A tyrosine on a helix of YesN, a two-component response regulator from Bacillales, meets both the framework and the loops of the nanobody redesigned here. Every structure and binding effect below is computed, with nothing measured.

Target: MIKLLIVDDEQIERDAMKAILQRSFPQLIIELAKNGKIAIEKSQVFKPDVMLMDIKMPGMSGLEAIERISEDSSNIKFIMVTAYDSYDYARSAIKLGVRDYLLKPSKLSEIKEIVGKVLNEIEIERSKMNQFTN

Starting nanobody: QVQLVEYGGGSVQAGGYLRLSCVASGSTFGIILMGWYRQAPGKERELVASIFSSRKTYYADSVKGRFTISRDNAKNTVYLQMNSLKPEDTAVYYCAALRFGYRPGEYWGQGTQVTVSS

Co-folded model of the target and the binder:
Amino acid sequence: MIKLLIVDDEQIERDAMKAILQRSFPQLIIELAKNGKIAIEKSQVFKPDVMLMDIKMPGMSGLEAIERISEDSSNIKFIMVTAYDSYDYARSAIKLGVRDYLLKPSKLSEIKEIVGKVLNEIEIERSKMNQFTN
Amino acid sequence: QVQLVEYGGGSVQAGGYLRLSCVASGSTFGIILMGWYRQAPGKERELVASIFSSRKTYYADSVKGRFTISRDNAKNTVYLQMNSLKPEDTAVYYCAALRFGYRPGEYWGQGTQVTVSS
């Protein structure tokens, strides 16, 4: 089972995204975080495989959170999902190794395609790891 | 490696139009975001318009309604249709691309001059 964390400071956005992803990928275990501090905590406890991260949040930005989390966890795949449509933020996300960058509002088909691609990468990586250990 | 080459710059009178194109070649798989920047003499480079592979677009307020960005994924080409040109649009226009996924990177073209005379 793949674990996914949704990080967004707006409850409506978090709940809407959770509903979309649960319906599209029923095999996901999904948790929510309302800010960057909670996202860092859950990266250690919940240990998600994938994080959907908003850039602009009160206190700690999504890019700052990713930087902090990446120092301690090298296997987490990040997808930025944000209303903030700056090329400069997308450039910063690339430097941090973010897998994709989505602008809100995103179509259901765009969300499914990008998240599905990342989930497939994880499945392939796990399949190769099982071959070596088994 | 990604190479970007801009085409379509030139001189035009105010109120005129130009169409820029930027052709990407090389390792183009994973180019998710392409865009146009411009830099006027003595000014900082600024984002004009950008387009995701999904075709979602962004425009700077100063060009919204006048410029249209579009993308042909089969040809790895992005276009900027510039209508109702003003002298303040005079700048060197640069194509840029962001590649995500495996070996993420940023790539720039050499720029093409656009001059709008009053």

Numbering is sequential along each chain, not by an antibody scheme. The tyrosine is target Y87, initially contacted by nanobody L33, Y37, L47, S50 and L98. Each variant is built on and compared with the current lead, beginning with this design.

Problem: Nanobody G30, in CDR1, has no steady target contact. Is G30R likely to reinforce the interaction?

Solution: Yes, likely reinforced, and it becomes the current lead. The arginine forms a salt bridge with target D100 and lies against I114, probably outweighing a lost contact between nanobody K56 and target L103.

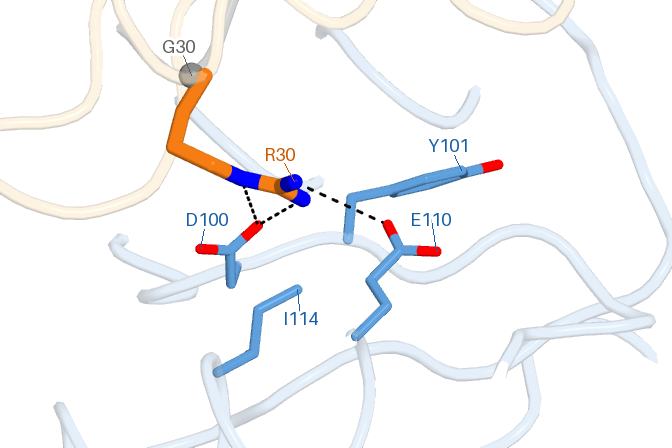
G30R near target D100, E110 and I114, with the old binder overlaid on the new pose (old side chain gray, new orange, target blue). Here and below, any dashes link polar atoms that lie close in one sampled model; the text goes by what most predictions agree on, which may be fewer bonds.

Problem: Nanobody F100, in CDR3, nestles against target A90, I94, R99, D100 and Y101. Is the effect of F100L on affinity enhancing, neutral or detrimental?

Solution: Predicted strongly detrimental, with no reliable binding geometry. Leucine may be too small to replace the ring.

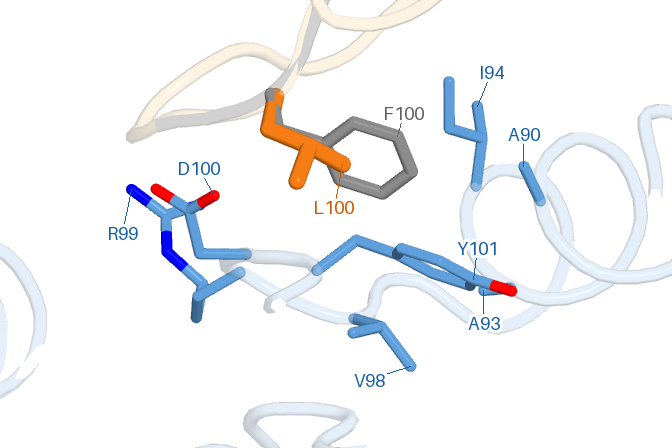
F100L overlaid on the earlier design's pose, near target A90, I94 and Y101.

Problem: Nanobody R30 pairs with target D100 and touches I114. Is R30N predicted to be the better binder?

Solution: No, predicted worse. Asparagine hydrogen-bonds to D100 but gives up the salt bridge and I114, suggesting that charge and reach matter.

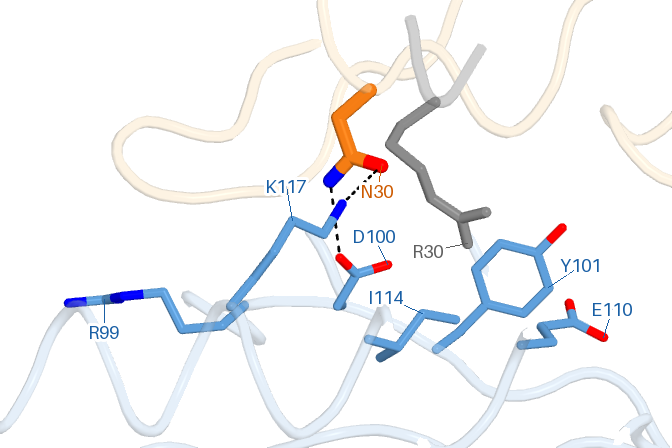
R30N near target D100 and I114.

Problem: Nanobody E106, in CDR3, rests against target R91 in a salt bridge. Is E106I likely to strengthen the interaction?

Solution: No, likely undermined severely. No dependable pose emerges, plausibly because isoleucine cannot balance the arginine's charge.

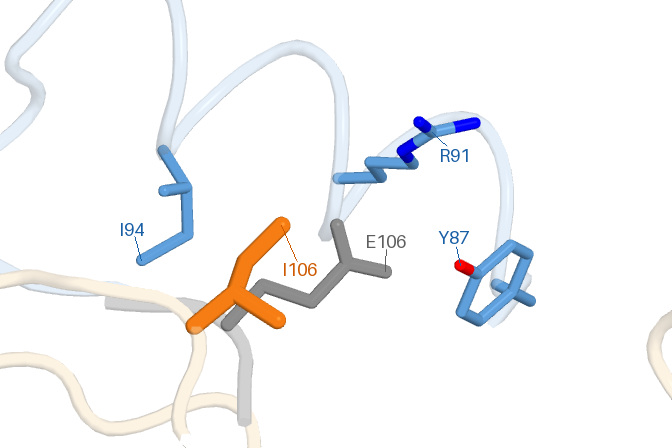
E106I near target Y87 and R91.

Problem: Nanobody L33, in CDR1, leans on target Y87. How would you classify the effect of L33V on affinity?

Solution: Predicted enhancing, so it joins the current lead. Valine keeps the Y87 contact, and nanobody F52 gains one with target S86. Perhaps the shorter side chain lets the surfaces settle closer.

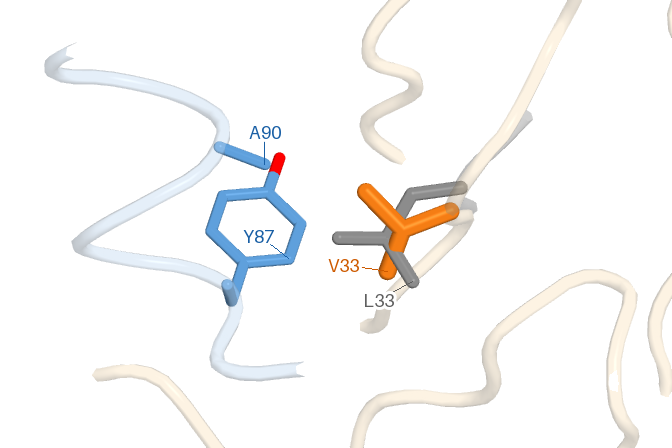
L33V near target Y87 and A90.

Problem: Nanobody F100 now also touches target A93. Is F100Y predicted to bind better?

Solution: No, predicted worse. Tyrosine hydrogen-bonds to the backbone of target A90 and I94 and reaches V98, but no longer packs against A90, A93 or R99. The hydroxyl may displace a snugly seated ring.

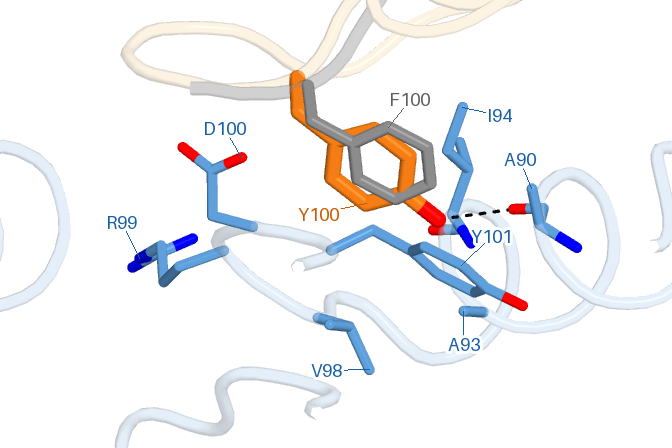
F100Y among target A90, A93, I94 and V98.

Problem: Nanobody Y102, in CDR3, lies against target E121. Is Y102R likely to reinforce the interaction?

Solution: No, likely left about as is, and the current lead stays. Arginine only grazes target R99 and E121, forming no salt bridge with the glutamate.

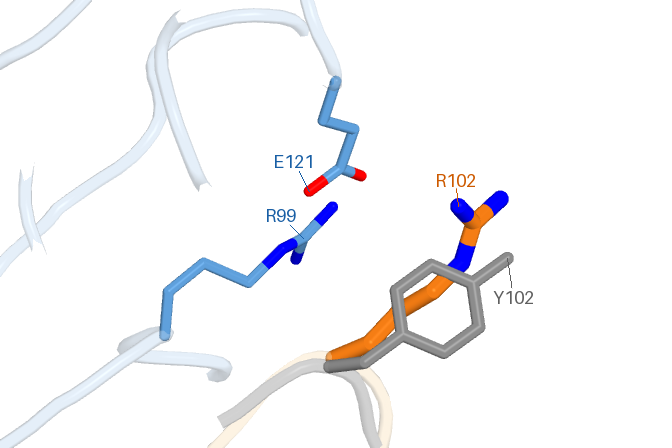
Y102R near target R99 and E121.

Problem: Nanobody G35, in CDR1, just brushes target Y87. Is G35R enhancing, neutral or detrimental?

Solution: Predicted highly detrimental. Arginine contacts Y87, and nanobody S54 gains a hydrogen bond to target D85. However, framework Y37 loses target Y87 and its hydrogen bond to R91, while nanobody F52 loses target L103. The added bulk probably crowds out established contacts.

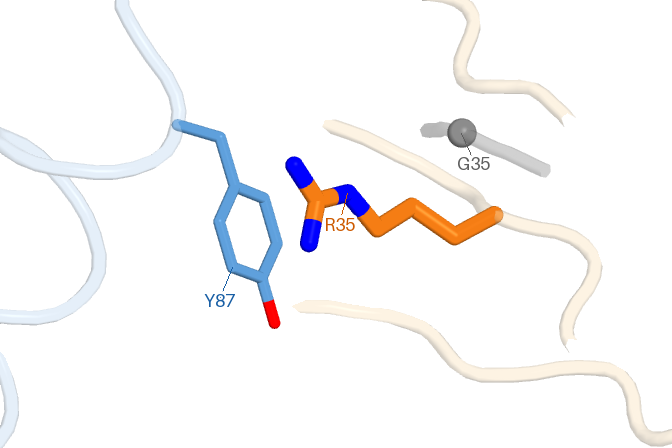
G35R beside target Y87.

Problem: Nanobody I32, in CDR1, skims target Y101, while Y58, in CDR2, has no lasting contact. Is I32V/Y58K predicted to be the better binder?

Solution: Yes, predicted better, and both mutations are kept. Valine lightly touches target D100 and Y101, and lysine settles against target D85 in a salt bridge. That charge pair is a plausible cause, though neither mutation is tried alone.

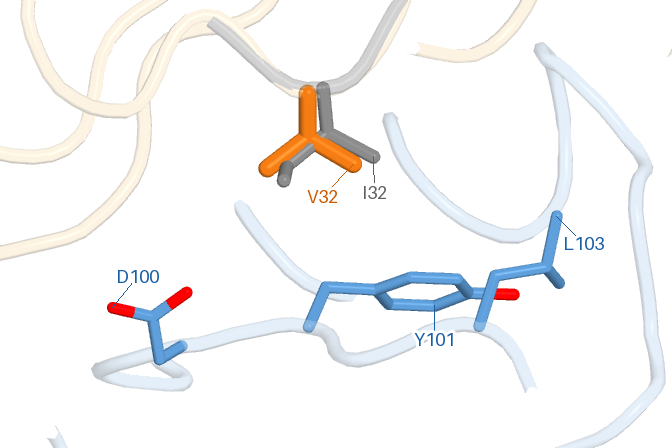
I32V near target D100, Y101 and L103.

Problem: Nanobody S50, in CDR2, contacts target Y87, and G105, in CDR3, grazes target I94. Is S50I/G105M likely to strengthen the interaction?

Solution: No, likely much weakened. Both positions keep their contacts, but nanobody L47, F52 and K56 lose theirs with target Y87, Y101 and L103, respectively. Extra bulk at either position could be shifting the nanobody.

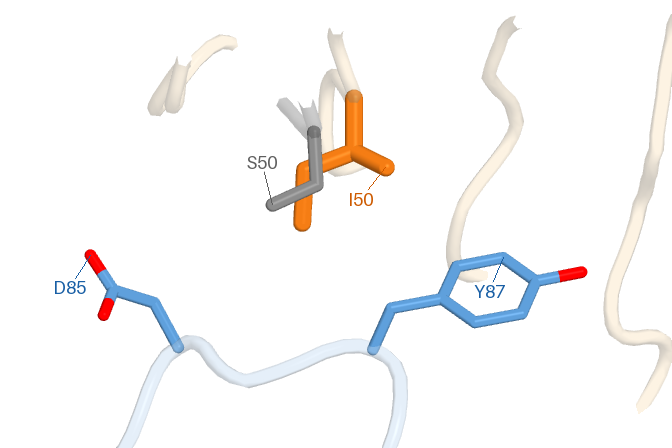
S50I near target D85 and Y87.

Problem: Nanobody Y102 has no steady contact in the current lead. How would you classify Y102V?

Solution: Predicted neutral, and not adopted. Valine merely brushes target R99. With tyrosine, arginine and valine faring alike, this position seems peripheral.

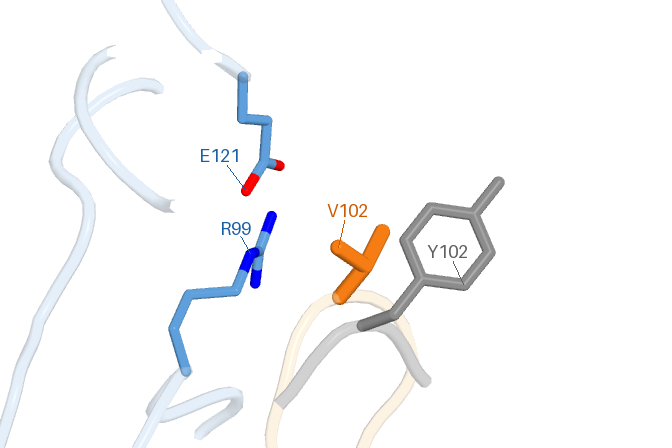
Y102V near target R99 and E121.

Problem: Nanobody K56, in CDR2, again touches target L103 and hydrogen-bonds to the backbone of K104, while nanobody G105 skims target I94. Is K56G/G105S predicted to bind better?

Solution: Yes, predicted better, making it the current lead. Glycine only grazes target D85, and serine I94. Nanobody F29 and A96 gain contacts with target E113 and Y87, respectively, while nanobody L47 loses Y87. The mutated residues' own contacts do not explain the gain, and neither can claim it alone.

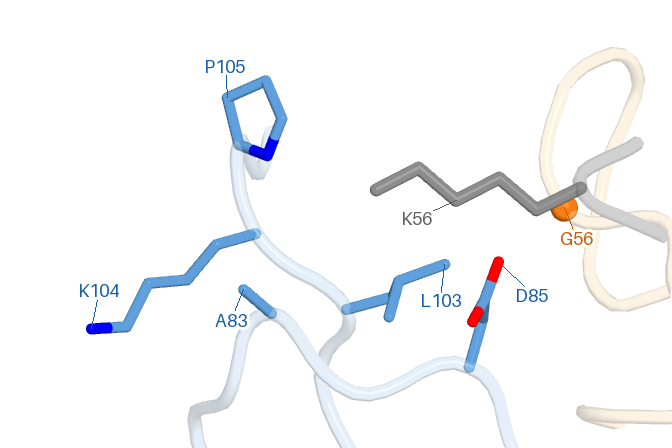
K56G near target D85, L103 and K104.

Problem: Nanobody R30 now bridges to target D100 and E110, hydrogen-bonds to the Y101 backbone and touches I114. Nanobody F100 still sits between target I94 and Y101. Is R30M/F100L likely to reinforce the interaction?

Solution: No, likely badly undermined, with no trustworthy pose. Both the charge and the ring are gone, and their shares of the damage cannot be separated here.

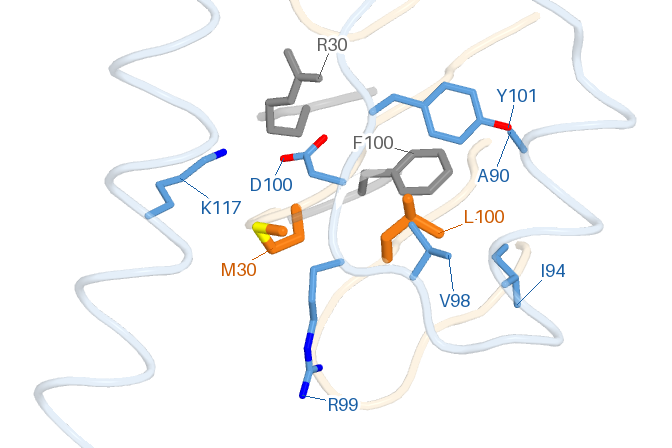
R30M/F100L near target I94, D100 and Y101.

Problem: In the nanobody's CDR3, A97 barely meets target Y87 and R103 has no steady partner. Is A97R/R103G enhancing, neutral or detrimental?

Solution: Predicted strongly detrimental, without a credible binding geometry. The old contacts explain little. Arginine might crowd the base of the loop, or glycine might loosen it.

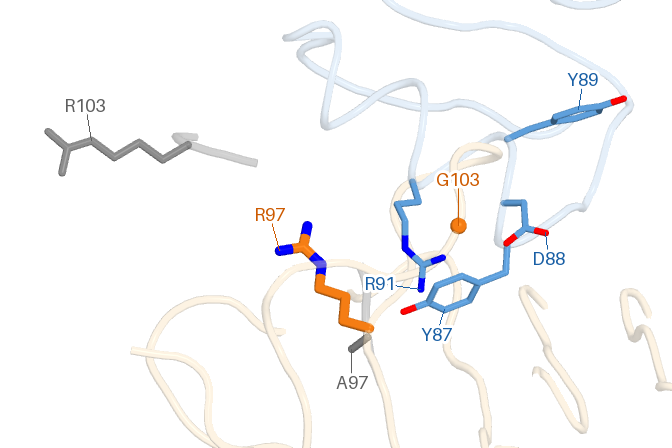
A97R/R103G overlaid on the earlier design's pose, near target Y87 and R91.

Problem: In the current lead, nanobody F100 contacts target A90, A93, I94, R99, D100 and Y101. Is F100L predicted to be the better binder in this setting?

Solution: No, predicted far worse. Leucine retains I94, D100 and Y101 but loses the rest. Nanobody R55 gains target L103, yet in CDR1, F29 loses target E113, V32 loses Y101, and R30 loses its backbone hydrogen bond. The ring seems to help seat the neighboring loop too.

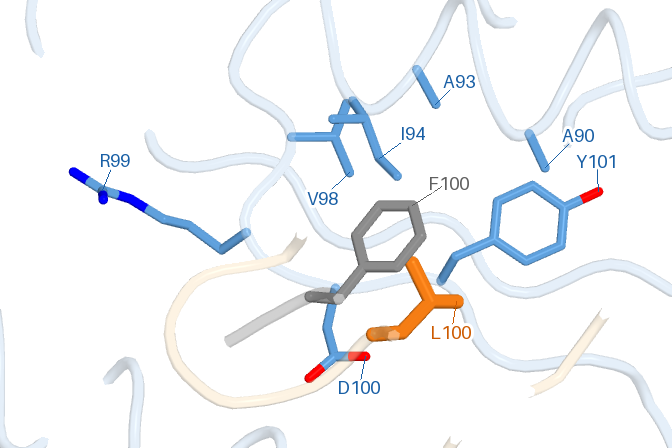
F100L among target A90, A93, I94 and Y101.

Problem: Nanobody R55, in CDR2, lightly touches target L103, K104 and P105. Is R55V likely to strengthen the interaction?

Solution: No, likely about unchanged, so arginine stays. Valine makes no steady contact, suggesting that those glancing touches add little.

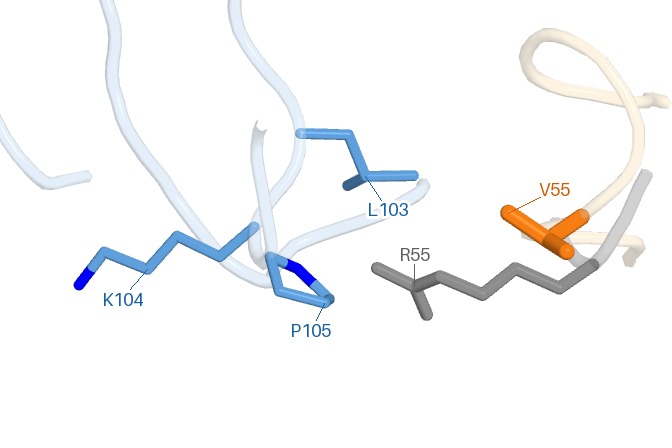
R55V near target L103, K104 and P105.

Problem: In CDR3, nanobody G101 shares a backbone hydrogen bond with target R99, and nanobody S105 grazes target I94. How would you classify G101P/S105R?

Solution: Predicted highly detrimental. Proline only skims target R99, D100 and K117, and arginine I94. Nanobody A96 loses target Y87, and nanobody F100 loses target A90 and A93. Proline lacks a backbone NH and restricts loop shape, which could explain the lost bond, but arginine may contribute to the decline.

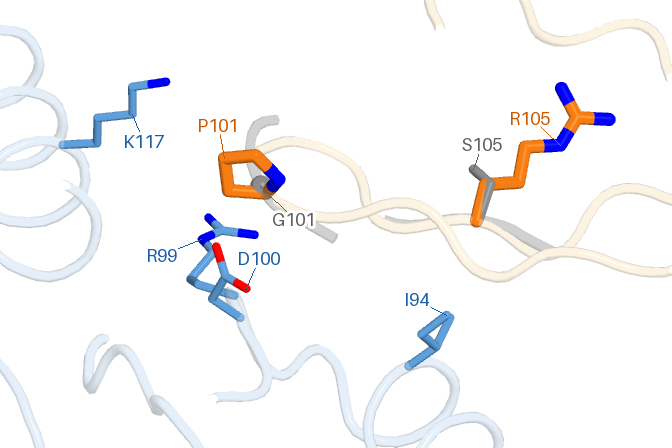
G101P/S105R near target I94, R99, D100 and K117.

The best design overall carries G30R/I32V/L33V/K56G/Y58K/G105S. It has a confidently modelled interface and is predicted to bind far better than the start.

Final nanobody: QVQLVEYGGGSVQAGGYLRLSCVASGSTFRIVVMGWYRQAPGKERELVASIFSSRGTKYADSVKGRFTISRDNAKNTVYLQMNSLKPEDTAVYYCAALRFGYRPSEYWGQGTQVTVSS

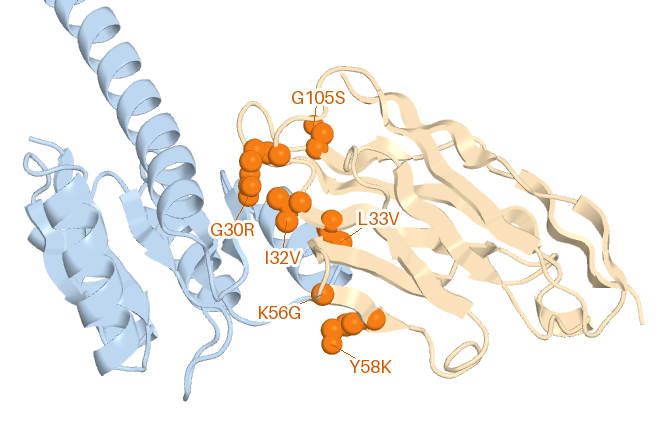
The final complex, with target pale blue, binder pale orange and side chains changed from the start as orange spheres.

The predictions favor a close-fitting hydrophobic center with matched charges around it. Nanobody F100 fills the patch around target A90, A93, I94 and Y101 better than leucine or tyrosine. Nanobody V33, Y37, S50, A96 and L98 surround target Y87, while F52 covers target S86, Y101 and L103. For charges, the predictions favor nanobody R30 against target D100 and E110, nanobody E106 against target R91 and, less certainly, nanobody K58 against target D85.

They disfavor removing the charges at nanobody positions 30 and 106 or adding bulk at 35. Paired mutations also cast suspicion on large residues at 50, 97 and 105, proline at 101 and glycine at 103. Nanobody positions 55 and 102 appear tolerant, with little gained from the substitutions tried.